# Mutating a minibinder against a secreted protein from leotiomyceta

Target, a secreted protein from leotiomyceta: MQLINFYALTVLATSALAADCFGNGNKDVGKFITAYWDARERMCSNSGCTYQEACTTSGSFTVKGLGVDTILNVEIKRKNTGGKKGFKDCWDATEDIINQCPKGGSKQLSGSWEANGQLYTVNGYFSFN

Starting minibinder, 63 residues: NPIVNVSFDDFLELIRLMGGDPDAGDITLEEKALGLAAAIKANPEVRAAVEEFLRRKEEERRQ

Here is the predicted structure of the unmutated complex.
């Protein structure tokens, strides 16, 4: 009975630091996933942000037809939530959100990741003209 | 016409309120977005209803 399950304990340890998915899911989110990756690239390369500072970046996907245009916008925001400064986890944290939420089983369009005094939030909106 | 920004959640709720199924398998998300945009452009009553819906949502968020 003392050997009930060290394997179960190790499995539980490997699931730490999961993204928190929220908002509605949609089965078609994969068609515009490049907007998510573009927002991530701009943020974590710091090409769309001041180096290692809080910011918001975006990516977009334009849908055309029926004589109108509709733009799908994905925003990623990063901010400090503790005493620590900087955003060293940017690449990993945003990848986890994208892979676990819009690309994950729930297809949830939004998500967040918080640890090490850093908060990353992914959201989006349609622009109608 | 001014640009109207609609969050993912508000968009899906708006489709449901207009009698649609945002998860219908034979109509893509892109087609639903274009259909809504075209309906707003063509029908002043649809545009007014959408604007009222968004105004109500914005008031809820400020509370």
């Amino acid at each position: 009975m003392q050997l009930i399950n060290f394997y179960a304990l190790t499995v539980l340890a490997t699931s730490a630091l999961a993204a928190d998915c929220f908002g509605n899911g949609n089965k078609d989110v994969g068609k515009f996933i490049t907007a998510y990756w573009d927002a991530r690239e701009r943020m974590c390369s710091n090409s769309g942000c001041t180096y290692q500072e809080a910011c918001t970046t975006s990516g977009s996907f334009t849908v055309k037809g029926l004589g109108v245009d509709t733009i799908l916008n994905v925003e990623i925001k990063r901010k400090n939530t503790g005493g620590k400064k900087g955003f060293k986890d940017c690449w990993d944290a945003t990848e986890d959100i994208i892979n676990q939420c819009p690309k994950g089983g729930s297809k949830q369009l939004s998500g967040s990741w918080e640890a090490n005094g850093q908060l990353y939030t992914v959201n989006g909106y349609f622009s109608f003209n | 016409n001014p640009i109207v920004n609609v969050s993912f959640d508000d968009f899906l709720e708006l489709i449901r309120l207009m009698g649609g199924d945002p998860d219908a398998g034979d109509i893509t998300l892109e087609e639903k977005a274009l259909g809504l945009a075209a309906a707003i452009k063509a029908n002043p009553e649809v545009r007014a209803a959408v604007e009222e819906f968004l105004r109500r949502k914005e008031e809820e968020r400020r509370q």

Every structure and binding outcome below was computed, so each is a presumably sensible estimate and none is a measurement.

## 1. Positions 6 and 41

The first mutant changed V to W at position 6 and K to L at position 41 of the binder, and scored far below the starting design. That design remained the baseline, the best sequence so far and the parent of the next mutant.

Binder V6 had made a backbone hydrogen bond with target F126, as paired strands do, and packed against target F128. In the binder's second helix, K41 had touched target V68 and hydrogen-bonded to the G67 backbone. The mutant could not be placed reliably on the target. Tryptophan's bulk or the loss of lysine's amino group could have been responsible.

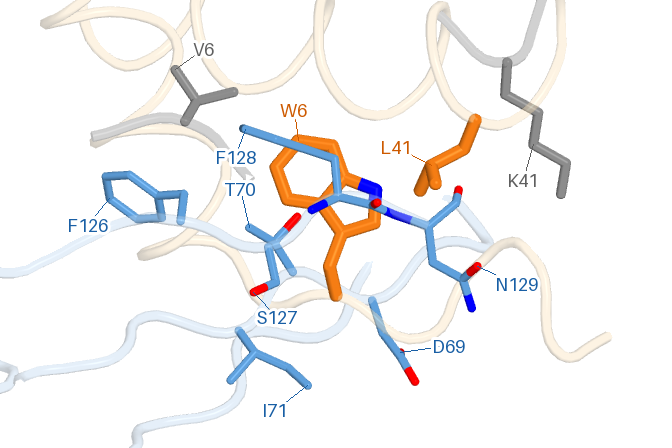
V to W at position 6 and K to L at position 41, overlaid on the baseline pose, with old side chains gray, new ones orange and target residues, including T70, F126 and F128, blue. Only one of the repeated predictions is pictured each time, with dashes for its possible hydrogen bonds; some don't hold up in repeat predictions, and the text doesn't count them.

## 2. Position 37

With A to T at position 37, the design was predicted to bind far worse. Binder A37, in the second helix, had rested its methyl group against target V68 and F128. No dependable complex emerged for the mutant. Threonine is larger, partly polar and less comfortable in helices, so the site plausibly needed something both small and nonpolar.

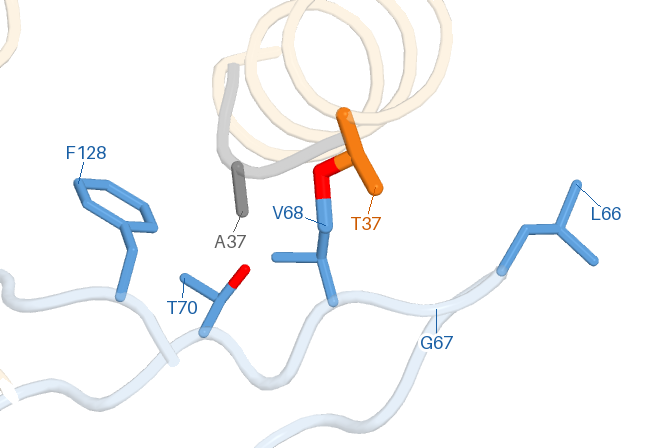
A to T at position 37, with target V68, T70 and F128.

## 3. Position 25

Changing G to Y at position 25 put the mutant far below the baseline. Binder G25, in a loop, had only grazed target K27, and the mutant's placement was uncertain, so contacts explained little. Glycine can adopt backbone angles that strain other residues, and the loop may have needed that freedom.

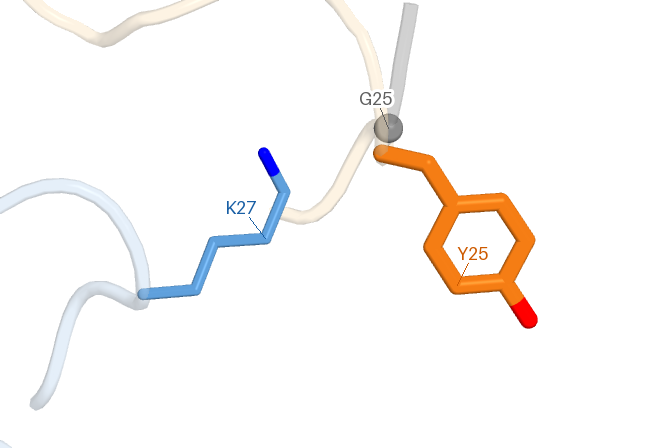
G to Y at position 25, overlaid on the baseline pose near target K27.

## 4. Positions 27 and 30

A mutant with I to L at position 27 and E to K at position 30 was predicted to bind far worse. Binder loop residue I27 had brushed target K27, while binder E30 lay against target V63 and close to the similarly charged D28. Reversing that charge might have been expected to relieve repulsion, yet no trustworthy arrangement resulted, and neither mutation could be blamed alone.

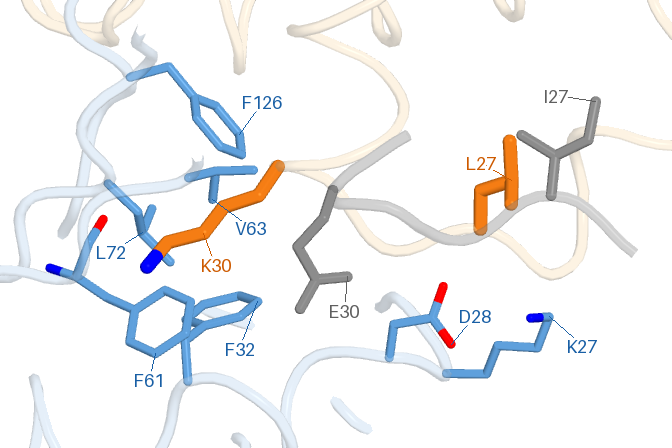
I to L at position 27 and E to K at position 30, overlaid on the baseline pose near target K27, D28 and V63.

## 5. Positions 4 and 8

Together, V to F at position 4 and F to T at position 8 scored far below the baseline. Binder V4 had shared a backbone hydrogen bond with target F128. Binder F8, in the first helix, had nestled among target L72, L109, G124 and F126. Threonine would probably fill that largely hydrophobic patch poorly, although two mutations and an unreliable model left the cause open.

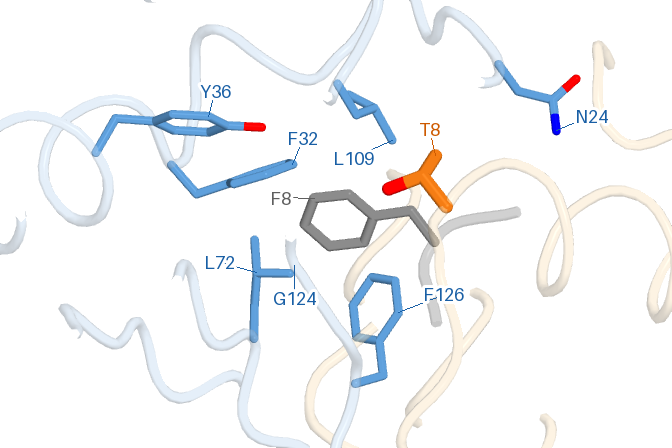
F to T at position 8, overlaid on the baseline pose near target L72, L109 and F126.

## 6. Positions 16 and 37

Predicted binding was far worse after R to F at position 16 and A to S at position 37. Binder R16, in the first helix, had no consistent target partner, whereas A37 had faced target V68 and F128. The mutant's position was unresolved. Serine, like threonine, may have brought an unwelcome hydroxyl to a nonpolar contact, but the new phenylalanine could also have contributed.

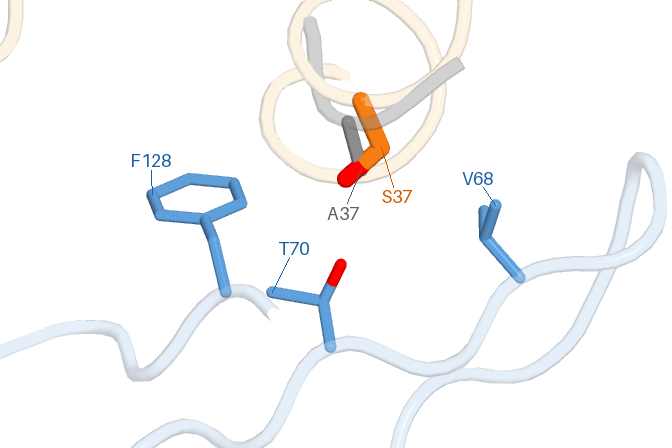
A to S at position 37, overlaid on the baseline pose near target V68, T70 and F128.

## 7. Positions 3 and 12

Pairing I to F at position 3 with L to S at position 12 gave a mutant that scored far below the baseline. Binder I3, in the opening loop, had leaned on target S127, and binder L12, in the first helix, on target N24. One aliphatic side chain became a ring and the other became small and polar. Without a credible complex, either remained suspect.

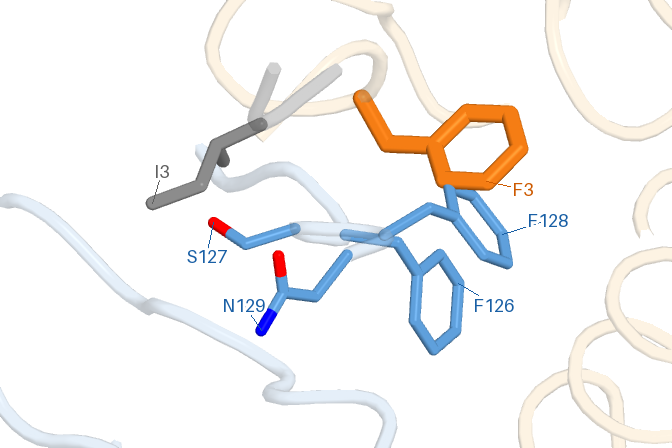
I to F at position 3, overlaid on the baseline pose near target S127, F128 and N129.

## 8. Positions 6 and 34

The mutant carrying V to I at position 6 and L to Q at position 34 was predicted to bind far worse. Binder V6 had met target F126 and F128, while L34, in the binder's second helix, had covered target V63, K64 and G65. New contacts could not be assigned. Trading leucine for a polar amide was the larger chemical change, but it was not tested alone.

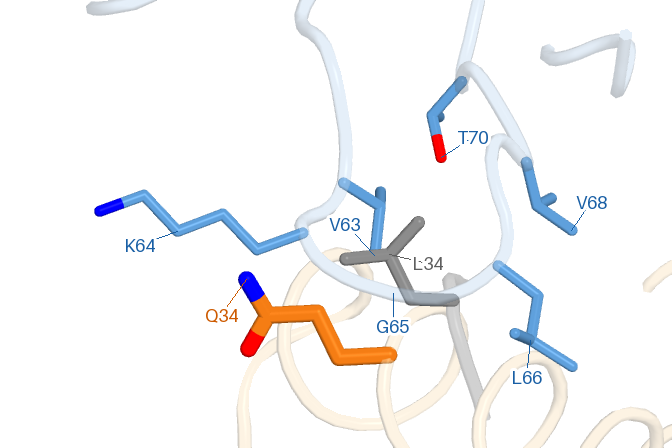
L to Q at position 34, with target V63, K64 and G65.

## 9. Positions 5 and 37

With N to W at position 5 and A to L at position 37, the design scored far below the baseline. Binder strand residue N5 had lain against target Y125 and hydrogen-bonded to S127. Tryptophan may have disrupted that bond, or leucine may have overfilled alanine's space beside target V68 and F128. The modelled complex was too uncertain to say.

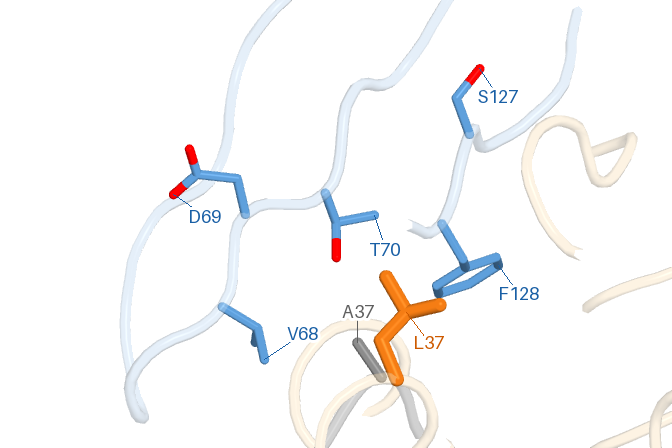
A to L at position 37, overlaid on the baseline pose near target V68, T70 and F128.

## 10. Position 29

Changing L to E at position 29 made predicted binding far worse. Binder L29, early in the second helix, had contacted target N26, D28, F32 and F126, with a backbone hydrogen bond to D28. The mutant found no convincing placement. A carboxylate would probably be poorly suited to a site lined by two phenylalanines and another acid.

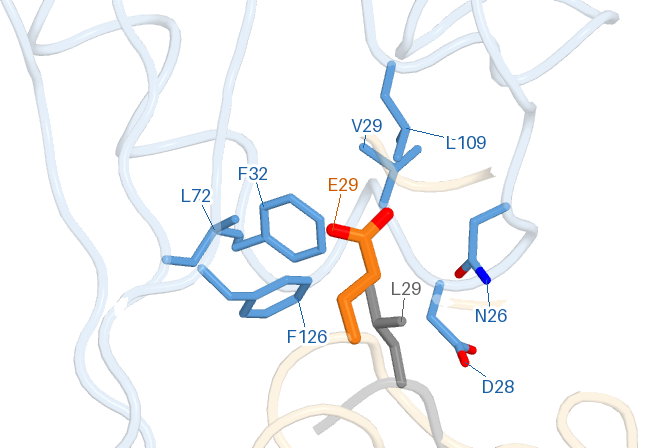
L to E at position 29, overlaid on the baseline pose near target D28, F32 and F126.

## 11. Position 4

The mutant with V to I at position 4 was predicted to bind far better and became the baseline. Binder I4 kept valine's backbone hydrogen bond with target F128 and added no new partner, so contacts did not explain the gain. Both residues branch near the backbone and suit strands; the extra carbon perhaps helped hold the binder's strand in place.

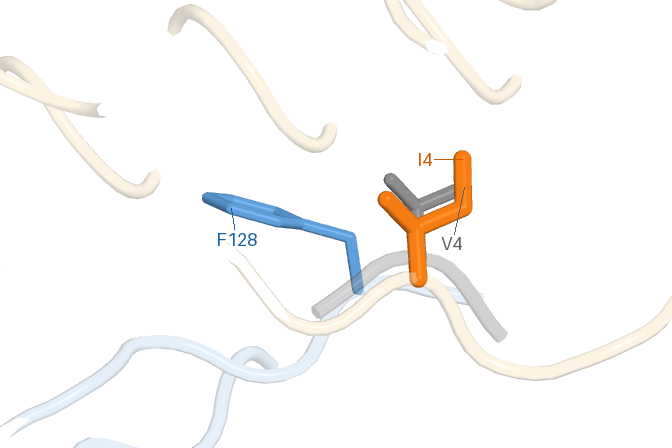
V to I at position 4, with target F128.

## 12. Positions 7 and 27

Adding S to P at position 7 and I to V at position 27 gave a mutant that scored far above the baseline, and both were carried forward. Binder P7, like serine, only skimmed target G124 and Y125. Binder I27 had lightly touched target D28 in this baseline, and valine brushed both K27 and D28.

Elsewhere, binder E30 gained contact with target F32, while binder F8 lost packing against target L72, G124 and Y125. These shifts offered no clear explanation. Proline may have stiffened the junction between strand and helix, but neither mutation was isolated.

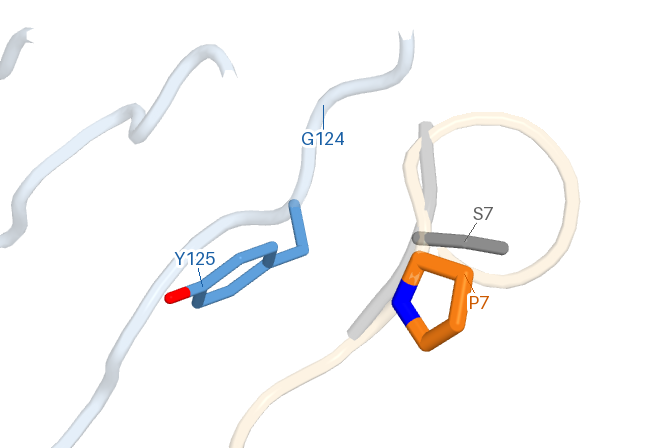
S to P at position 7, with target G124 and Y125.

## 13. Position 32

After K to H at position 32, the design was predicted to bind better and became the baseline. Neither residue, in the binder's second helix, touched the target consistently. However, binder F8 gained contact with target N26, and the backbones of binder A24 and V27 gained hydrogen bonds to target K27. The benefit was presumably indirect, perhaps through the positioning of the preceding loop.

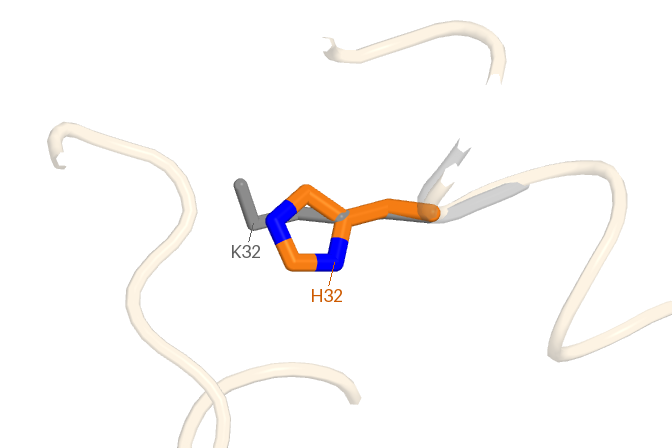
K to H at position 32, with no target residue near enough to draw.

## 14. Position 8

Changing F to V at position 8 left the mutant far below the baseline. Binder F8 had packed against target N26, L109 and F126. Valine lost N26, kept the other two and a backbone hydrogen bond with target G124, and added packing against G124 and Y125. Binder L29 also gained contact with target F126. Having more neighbours evidently did not compensate, probably because valine buries less surface than an aromatic ring.

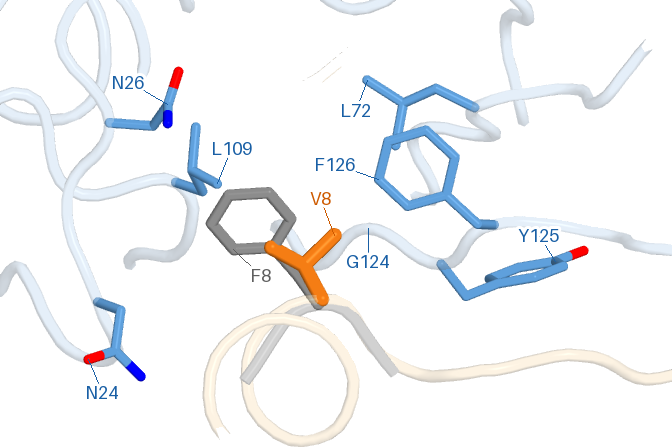
F to V at position 8, with target N26, L109, G124 and F126.

## 15. Positions 5 and 26

A mutant with N to H at position 5 and D to G at position 26 scored about level with the baseline and was not kept. Binder H5 preserved the packing against target Y125 and the hydrogen bond to S127, consistent with histidine's ability, like asparagine's, to donate or accept such bonds. Binder loop position 26 had no lasting target contact before or after.

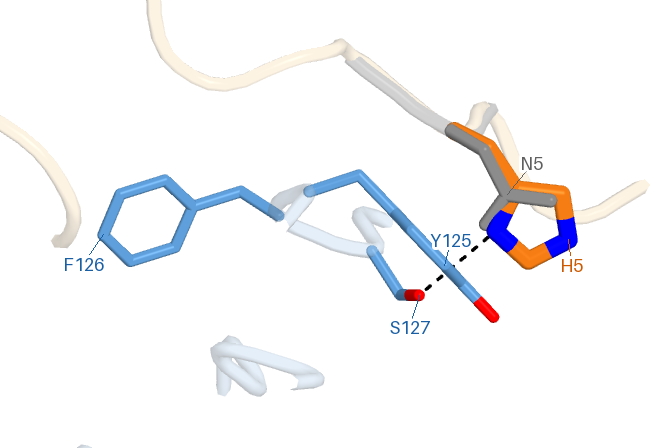
N to H at position 5, with target Y125, F126 and S127.

## 16. Position 6

Predicted binding was essentially unchanged by V to I at position 6, so valine stayed. Binder I6 retained the backbone bond to target F126 and the packing against F128, suggesting room for one more carbon. This cast suspicion on the glutamine in mutant 8, although that mutant had a different baseline.

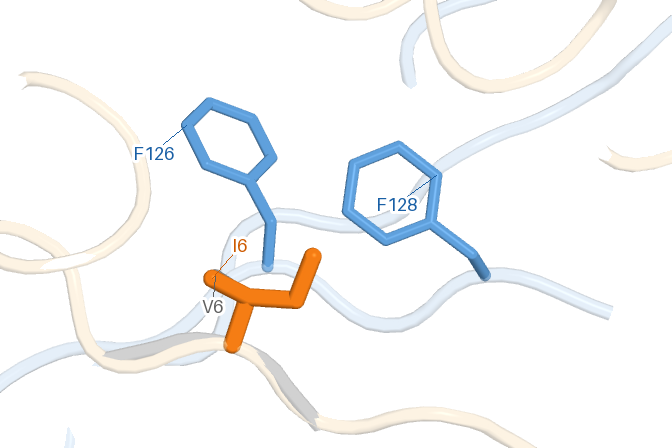
V to I at position 6, with target F126 and F128.

## 17. Position 33

With A to V at position 33, the design was predicted to bind worse. Binder A33, in the second helix, had touched only target F126; valine also reached V63, T70 and F128. Binder F8 exchanged target N26 for L72, N123 and G124, binder D9 lost packing against target N24, and binder E30 no longer sat near target D28. The larger side chain may have nudged the binder out of its preferred fit, and valine also suits helices less well.

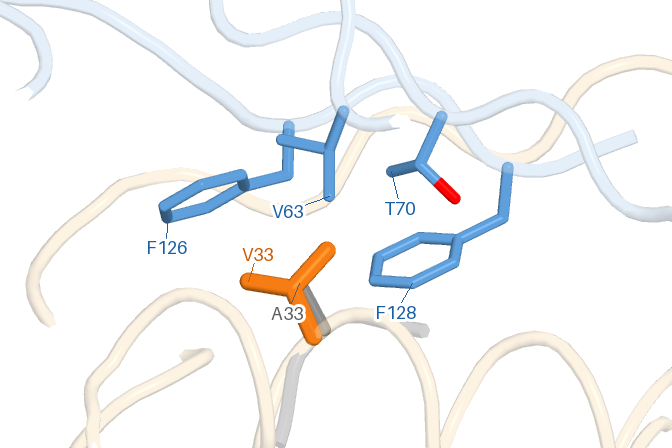
A to V at position 33, with target V63, T70, F126 and F128.

## 18. Position 6

The mutant with V to F at position 6 scored far below the baseline. Binder F6 kept the backbone bond to target F126 and packed against F126 as well as F128. Binder F8 shifted from target N26 to L72, G124 and Y125, and binder D9 again lost packing against target N24. Given that isoleucine was tolerated and the tryptophan double mutant fared poorly, aromatic rings were probably too bulky here.

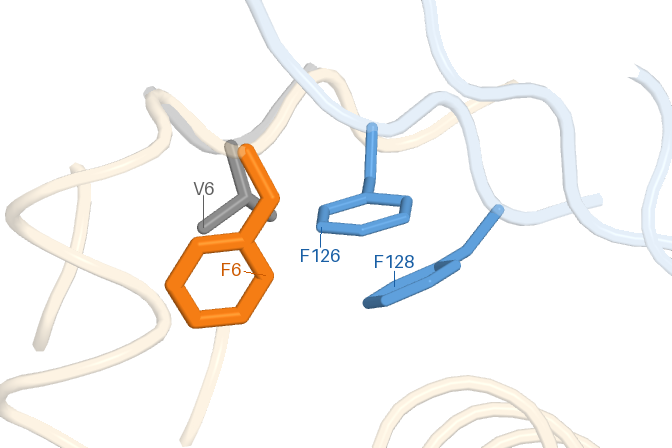
V to F at position 6, with target F126 and F128.

## What the predictions favored

The best design was mutant 13, which was predicted to bind far better than the start and had a confidently modelled interface. It carried V to I at position 4, S to P at position 7, I to V at position 27 and K to H at position 32.

Final sequence: NPIINVPFDDFLELIRLMGGDPDAGDVTLEEHALGLAAAIKANPEVRAAVEEFLRRKEEERRQ

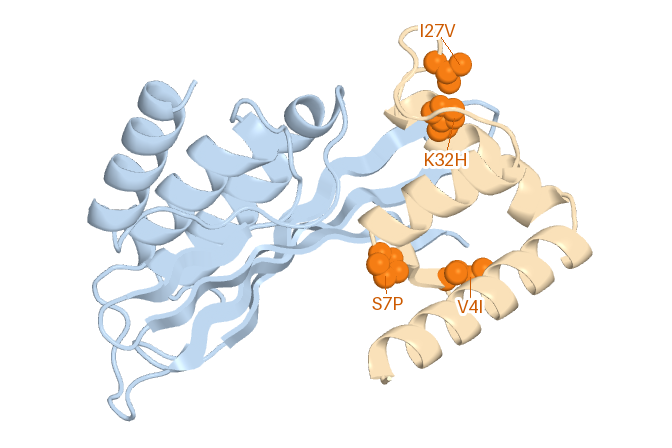
The final complex, with the target pale blue, the binder pale orange and side chains differing from the start as orange spheres.

The predictions favored a binder strand paired with the target's strand from G124 to F128, with isoleucine at binder position 4, a hydrogen-bonding residue at 5 and valine or isoleucine at 6. Around target F126 and F128, they favored an aromatic binder F8, a hydrophobic L29 and small alanines at 33 and 37, while binder L34 covered target V63 to G65. Polar contacts completed the interface: binder D9 to target N24, the binder's loop backbone to target K27, and binder K41 to target G67. Binder P7 and V27 were favored as a pair, and H32 apparently helped indirectly.

The predictions disfavored aromatic bulk at binder position 6, a small side chain at 8, tyrosine at 25, an acid at 29, and enlarging either of those alanines. Lessons from double mutants, or from mutants that could not be placed, were the least certain. Overall, this target appeared to reward side chains sized to fit around its two strand phenylalanines more than it rewarded extra contacts.